Mutations in a Helical Minibinder Against an mRNA Interferase

The target was an mRNA interferase, or possibly a single domain of one.

Target sequence: MRRGEVWVAQLNPNRGSEIGKIRPVLVIQADELTAVGDNPIIVLPITTQIYPSFKRWRISLPARDRLLKDGQIIVDQPRAIDRSRFGEGPLTTLTTDELASVEKSLKAVMGMW

Starting binder sequence: QNVDTMPAMDAYDRLDRLFDGADRKARDPAKRERADALQERINPLQPQLLSQATDRMSPAQKQAFREIERDYRAL

Predicted starting complex, target first:
């Protein structure tokens, strides 16, 4: 797993249920931190339930490579997930420009403009 | 709705919505066990449809999908 890659992963449960949804995620954690090992991986969830106009903190990700559906990166919901929750990947990798757009939105969400 | 001709990506979308619906139905304690069991059946199927090389479900995937939909409607 490297920064900018999209993987399949099981998210944490929404309601304290033992069952979390399996969906695509964008790895946004620095490769240097990932290389340390044993720590969780910081990701942004990707939804395929597309809202065209009213989700300010969503960035469109077109289907390509092994990601066969258009998605939206949910920038305001960063998650730290255990490495054992990662499944198949990488499905695709963001371009430098796409990742820069995500970083800009994430800084804004975190108050780090 | 004809599961035999349904594109895998349409099935992916429907399973995603069924997962969310089962999560809502699990709020009712009387339905929780069945709703959880349904989510456990969706999770191994749905990611296959996202990343497989074809936009067609296999016969086994179609059968699993039909059973999931039927059991969801019975919740």
């Amino acid at each position: 797993m490297r920064r900018g890659e999209v993987w399949v992963a099981q998210l944490n449960p929404n309601r304290g249920s033992e069952i979390g949804k399996i969906r695509p995620v964008l790895v946004i954690q620095a490769d240097e931190l990932t290389a340390v090992g044993d720590n969780p991986i910081i990701v942004l969830p990707i939804t395929t339930q597309i809202y065209p106009s009213f989700k300010r903190w969503r960035i469109s990700l077109p289907a390509r490579d092994r990601l066969l559906k258009d998605g939206q990166i949910i920038v305001d919901q960063p998650r730290a997930i255990d490495r054992s929750r990662f499944g198949e990947g990488p499905l695709t990798t963001l371009t430098t420009d796409e990742l820069a757009s995500v970083e800009k939105s994430l800084k804004a969400v975190m108050g780090m403009w | 709705q004809n599961v035999d001709t349904m594109p895998a990506m349409d099935a992916y979308d429907r399973l995603d919505r069924l997962f969310d619906g089962a999560d809502r139905k699990a709020r009712d304690p009387a339905k929780r066990e069945r709703a959880d069991a349904l989510q456990e059946r969706i999770n191994p199927l749905q990611p296959q449809l996202l990343s497989q090389a074809t936009d067609r479900m296999s016969p086994a995937q179609k059968q699993a999908f039909r059973e999931i939909e039927r059991d969801y409607r019975a919740l």

Every structure and every outcome described here was computed, and none was measured in an experiment.

1. The first round made a single mutation, R32L, near the start of the binder's second helix. The starting design had no trustworthy modelled placement on the target, so no contact could be assigned to R32. The mutant scored below the starting design and was expected to reduce affinity, so R32 was kept. L32 had no dependable contacts either. The mutation replaces a long, positively charged side chain with a shorter, greasy one, but without a reliable pose the cause stays open.

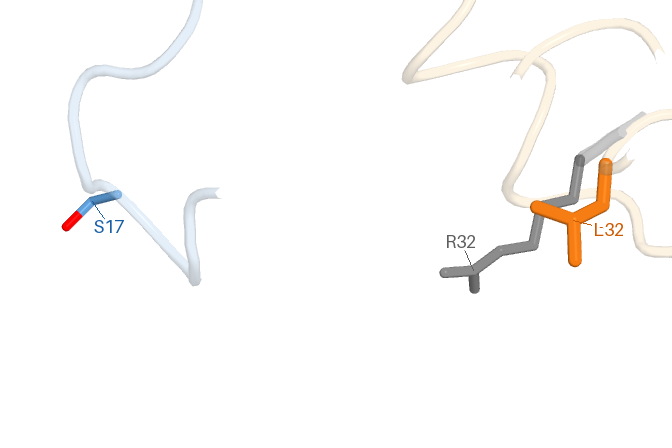
R32L in close-up, with the old side chain in gray, the new one in orange and the target's S17 in blue. Each close-up shows one of several predicted models, with close polar atoms joined by dashes; a bond that most other predictions lack is treated as absent in the text.

2. Two neighbours in helix 2 were changed together: L49E and L50T. Neither leucine had an assignable contact, as the placement was still uncertain. The pair was expected to reduce affinity, scoring below the working design, and both leucines were retained. Both mutations swap a hydrophobic side chain for a polar one, and E49 also adds a negative charge. The new residues had no reliable contacts, so the model cannot say which change did the harm, or how.

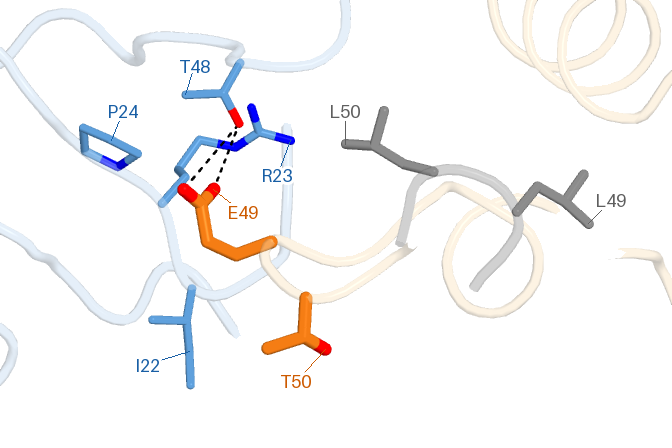
L49E and L50T, with the old binder laid onto the new pose, near the target's I22, R23, P24 and T48.

3. R27M, in helix 1, was combined with Q52L, in the loop after helix 2. Contacts for R27 and Q52 were equally unresolved. Both mutations trade a polar or charged side chain for a hydrophobic one. The double mutant scored below the working design, which went forward unchanged, and a loss of affinity was expected. With no trusted pose before or after, the contacts offer no explanation.

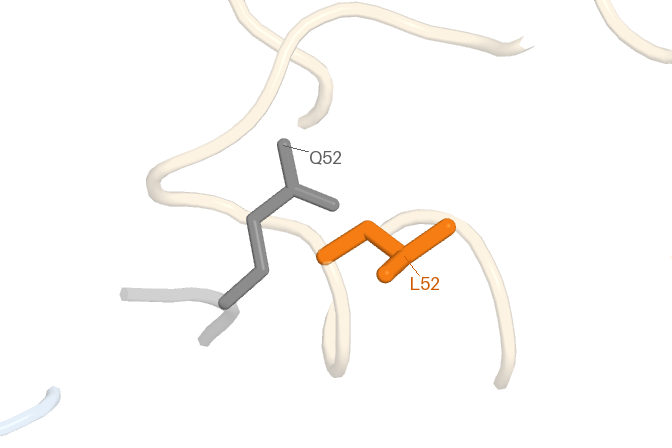
Q52L in close-up, with no target residue near enough to be drawn.

4. D20H and R24Q both fell in helix 1, one turn apart. D20 lost its negative charge and R24 its positive one, though what either had touched was unknown. Reduced affinity was the prediction here too: the pair scored below the working design and was dropped. H20 and Q24 gained no dependable contacts. Because two charges were removed at once, their effects cannot be separated.

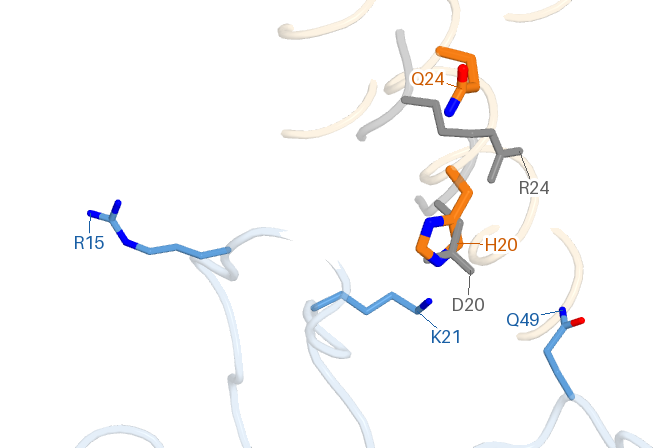
D20H and R24Q, shown with the target's R15, K21 and Q49.

5. The next pair was D20E in helix 1 and E40R in helix 2. The first keeps the negative charge on a longer side chain, while the second reverses a charge. Neither original residue had a contact that could be trusted. The score was level with that of the working design, so no real change in affinity was expected, and neither mutation was carried forward. The new contacts were just as uncertain. The result could mean that both positions tolerate the change, or that two small effects cancelled.

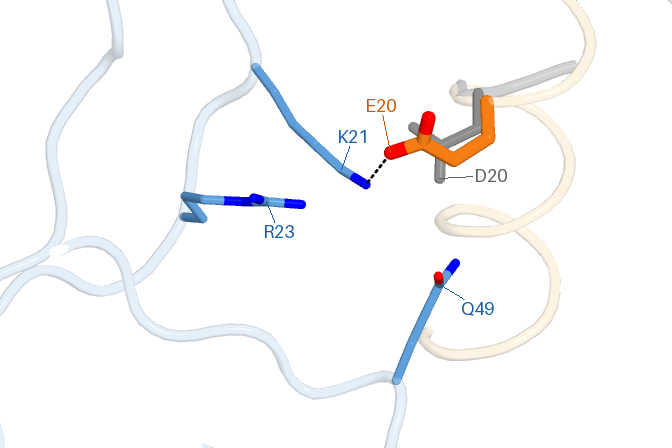
D20E in close-up, beside the target's K21, R23 and Q49.

6. R32Y and L50R, both in helix 2, were tested together. R32 exchanged its charge for an aromatic ring, and L50 exchanged a hydrophobic side chain for a long, charged one. As before, the old contacts were unknown. The double mutant scored below the working design and was expected to reduce affinity, so R32 and L50 both stayed. The pose remained unreliable, and the contacts do not explain the drop.

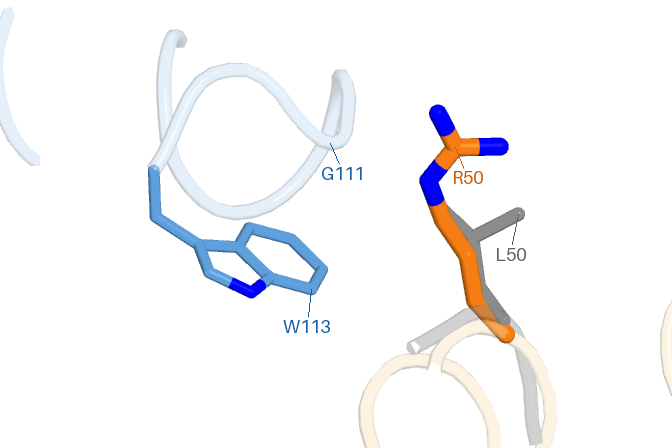
L50R, with the old binder laid onto the new pose, near the target's G111 and W113.

7. Two adjacent residues of helix 1 became tyrosines: F19Y and D20Y. The first adds a hydroxyl group to an aromatic ring, and the second replaces an acid with a bulky aromatic. No contacts had been established for F19 or D20. Together the mutations scored below the working design, predicting weaker binding, and they were not kept. The tyrosines had no reliable contacts, and the separate contribution of each is unknown.

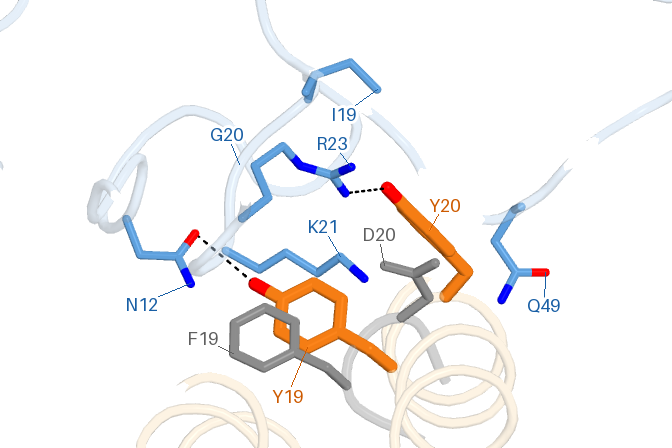
F19Y and D20Y, with the target's N12, I19, G20, K21, R23 and Q49.

8. F19N returned to the same position alone, replacing the aromatic ring with a small, polar side chain. F19 still had no confirmed partner on the target. The mutant scored below the working design, and lower affinity was expected, so F19 remained. N19 likewise had no dependable contact. Losing a large hydrophobic surface may have contributed, but at this stage the model could not show it.

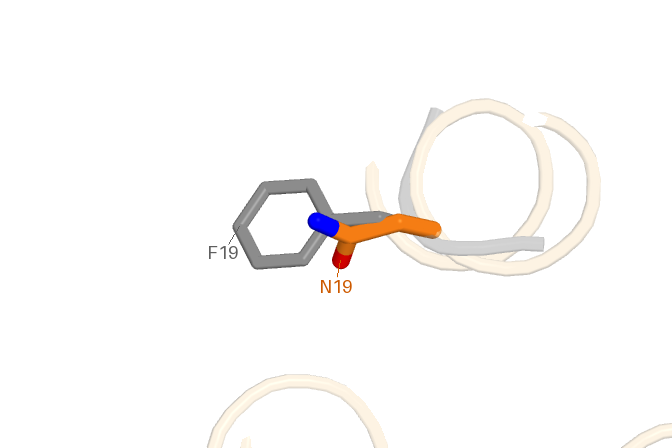
F19N, with the old binder laid onto the new pose and no target residue near enough to be drawn.

9. M9W, early in helix 1, was paired with Q39M in helix 2. Neither M9 nor Q39 had an assignable contact. This pair scored far above the working design and was expected to enhance affinity greatly, so both mutations were carried forward. The modelled placement also became dependable. W9 now packed against the target's P24, T48, L67, L68, K69 and L91, while M39 rested on I19. A large aromatic and a flexible hydrophobic side chain plausibly suit these mostly nonpolar surroundings, although the two were never tested apart.

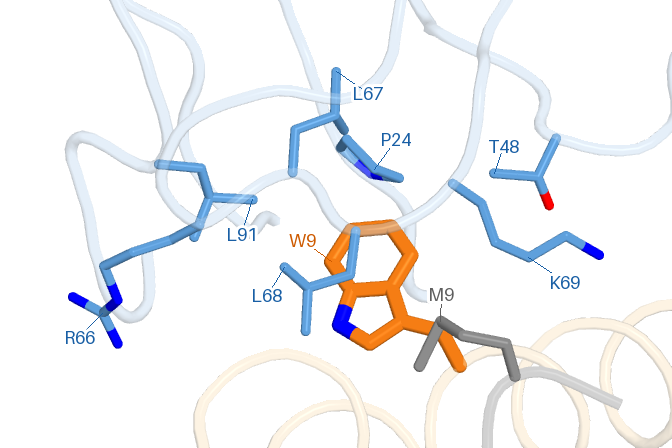
M9W in close-up, surrounded by the target's P24, T48, R66, L67, L68, K69 and L91.

10. D16S, in helix 1, was combined with E40R, in helix 2. In the working design D16 formed salt bridges with the target's K21 and R23 and hydrogen-bonded to Q49, while E40 packed on I19. The double mutant scored above the working design, was expected to enhance affinity, and replaced it. S16 kept only a hydrogen bond to K21, R40 still packed on I19, and the binder's N43 newly packed on I22. Giving up two salt bridges would not normally be expected to help, so the contacts do not account for the gain, and neither mutation can claim it alone.

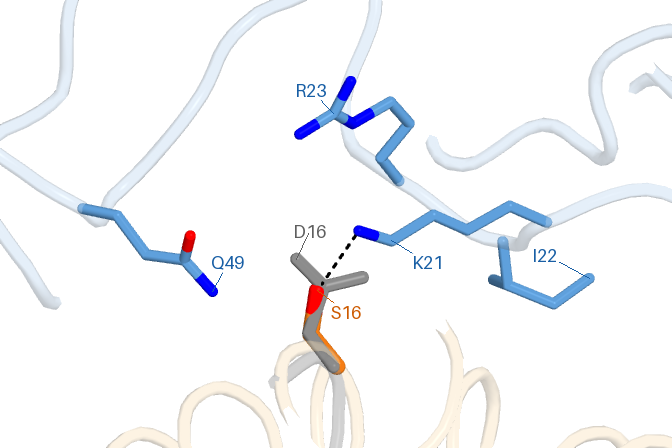
D16S in close-up, with the target's K21, I22, R23 and Q49.

11. R17L was made alone in helix 1. R17 had packed against the target's Q49. The mutant scored far below the working design, with a large loss of affinity expected, and R17 was restored. Yet L17 also packed on Q49, and the binder's D13 gained a hydrogen bond from its backbone to the same residue. The contacts therefore do not explain the drop. The missing positive charge is the plainest difference, but its role is unproven.

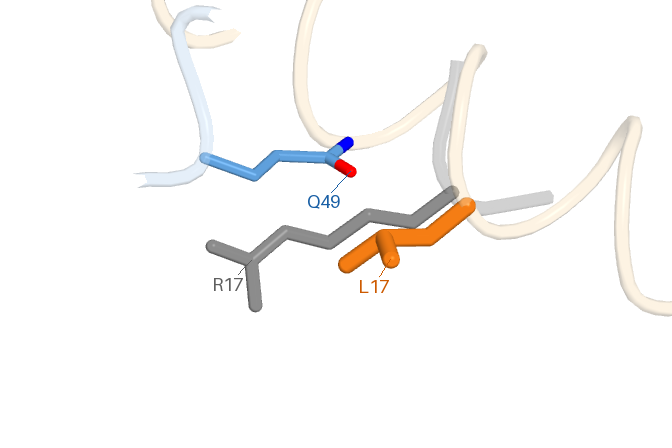
R17L in close-up, next to the target's Q49.

12. F19H tested position 19 again, this time against a dependable pose. F19 packed on the target's I19, G20 and K21. Histidine scored far below the working design and was expected to reduce affinity strongly, so phenylalanine stayed. H19 touched only K21. Elsewhere, the binder's D36 lost its salt bridge with R15, and two repulsive pairings appeared: D23 near E18, and R27 near R15. An earlier one, between R32 and R15, disappeared. The smaller, more polar ring probably made a poorer partner for I19.

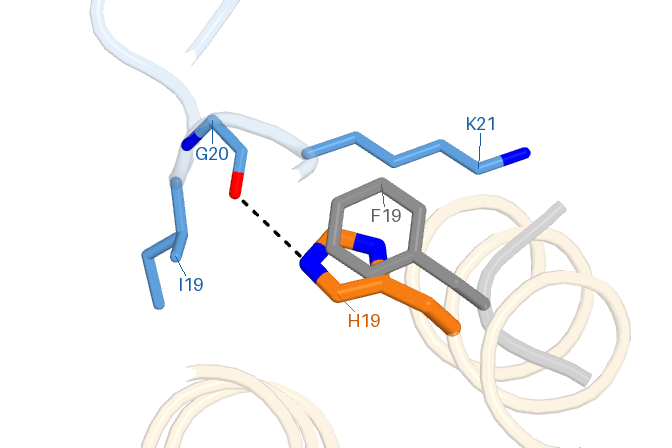
F19H in close-up, with the target's I19, G20 and K21.

13. D23L in helix 1 and L50A in helix 2 were made together. D23 had formed a salt bridge with the target's R15, and L50 had packed on V8 and P24. The pair scored far below the working design, predicting a severe loss of affinity, and was discarded. The modelled placement was no longer dependable, so neither L23 nor A50 had a contact to report. Leucine cannot form a salt bridge, and alanine offers much less hydrophobic surface, so either change could have contributed.

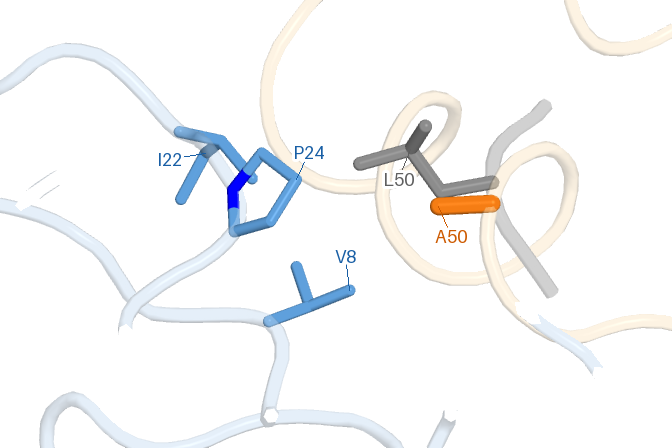
L50A in close-up, near the target's V8, I22 and P24.

14. S16V and R17L changed two adjacent residues in helix 1. S16 hydrogen-bonded to the target's K21, and R17 packed on Q49. The double mutant scored far below the working design and was expected to reduce affinity sharply, so neither mutation was kept. V16 and L17 both packed on Q49, but the hydrogen bond to K21 was gone, and so was N43's packing on I22. R17L had already been similarly damaging alone, so this result says little about valine at position 16.

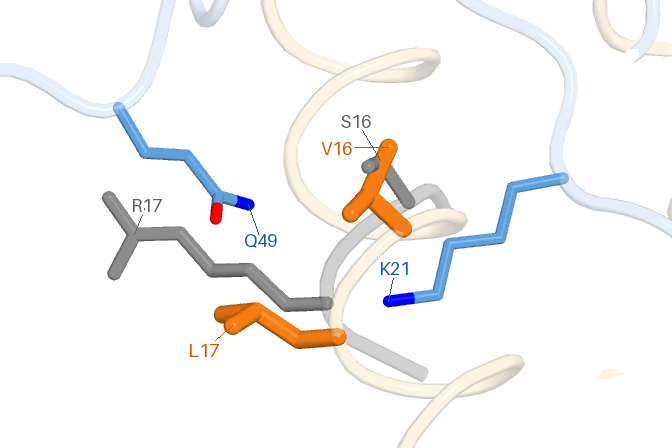
S16V and R17L, with the target's K21 and Q49.

15. P47M was a single mutation in helix 2, where P47 had packed on the target's I22. Methionine scored above the working design, was expected to enhance affinity, and was carried forward. M47 packed on V8, I22 and G87, and the binder's Y12 also came to rest on I22. Two contacts disappeared: S16's hydrogen bond to K21 and R17's packing on Q49. The longer, flexible hydrophobic side chain probably helped by covering more of the nonpolar surface.

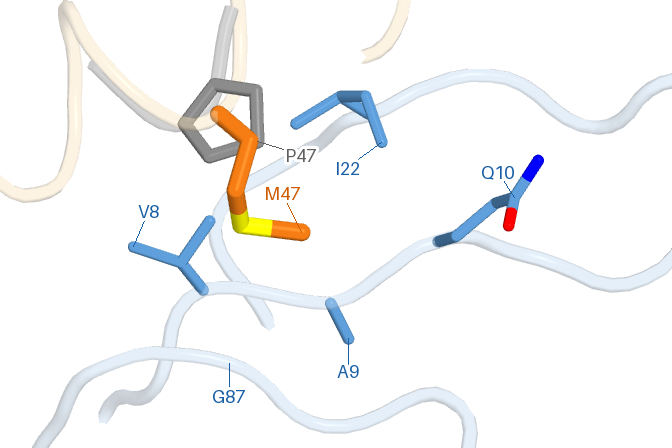
P47M in close-up, with the target's V8, A9, Q10, I22 and G87.

16. D10E lengthened an acidic side chain in helix 1 without changing its charge. D10 had formed a salt bridge with the target's K69. The mutant scored below the working design and was expected to reduce affinity, so aspartate was retained. E10 held no lasting contact with the target. The longer side chain seems to have suited this spot less well, even with the same charge.

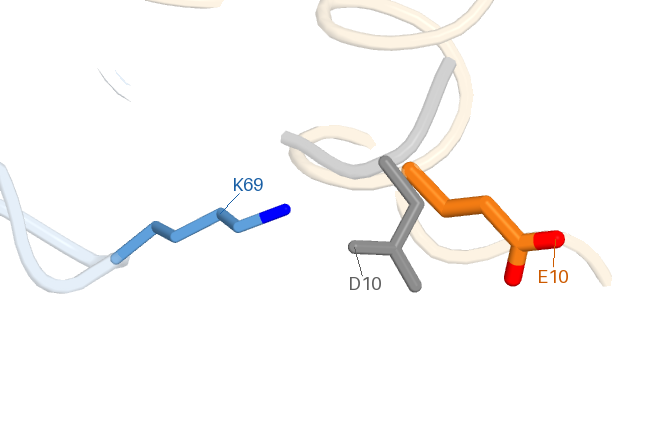
D10E in close-up, beside the target's K69.

17. R40E and Q46E placed two negative charges in helix 2. R40 had packed on the target's I19, and Q46 on I22. The pair scored below the working design, with reduced affinity expected, and both original residues were kept. E46 still packed on I22, but E40 had no lasting contact, and F19, D36 and M39 all lost their packing on I19. New contacts formed elsewhere: S16 hydrogen-bonded to K21 and Q49, and D20 packed on K21. The lost packing around I19 may explain the drop, though the two mutations were not separated.

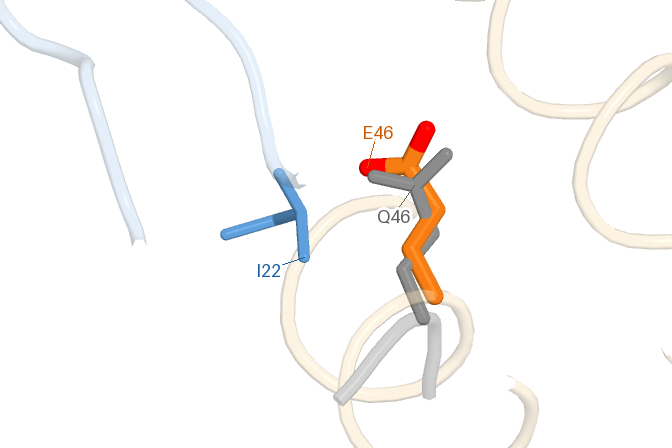
Q46E in close-up, next to the target's I22.

The best design overall was therefore the one set in round 15, carrying M9W, D16S, Q39M, E40R and P47M. It scored far above the starting design, and its modelled interface was dependable.

Final binder sequence: QNVDTMPAWDAYDRLSRLFDGADRKARDPAKRERADALMRRINPLQMQLLSQATDRMSPAQKQAFREIERDYRAL

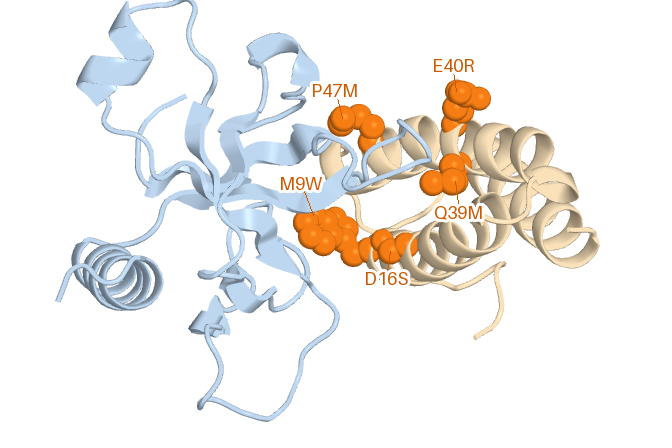
The whole final complex, with the target in pale blue, the binder in pale orange and the side chains that differ from the start as orange spheres.

What this target wants from a binder, according to these predictions, is first a set of well-placed hydrophobic side chains. They favor a large aromatic at position 9, against P24, L67, L68 and L91, and a methionine at 39, near I19, though these two were only tested together. Position 19 favors phenylalanine: histidine and asparagine each scored lower alone, as did tyrosine alongside a second change. Position 47 favors methionine over proline. Leucine is the safest choice at 50, where threonine, arginine and alanine all accompanied losses, but always with another mutation.

Acidic side chains suit the target's lysines. D10 and D13 pair with K69, and D20 with K21. Length matters at position 10, where glutamate did worse than aspartate. More negative charge is not always better, since D16S was part of an improvement. Arginine is favored over glutamate at 40, though never in isolation. Y12 and N43 also hydrogen-bond to the target's backbone, at I22 and G20, and seem worth keeping, although neither was tested.

The predictions advise against polar replacements at 19, and against trimming or charging 50. They also favor keeping R17, even though its contacts do not show why.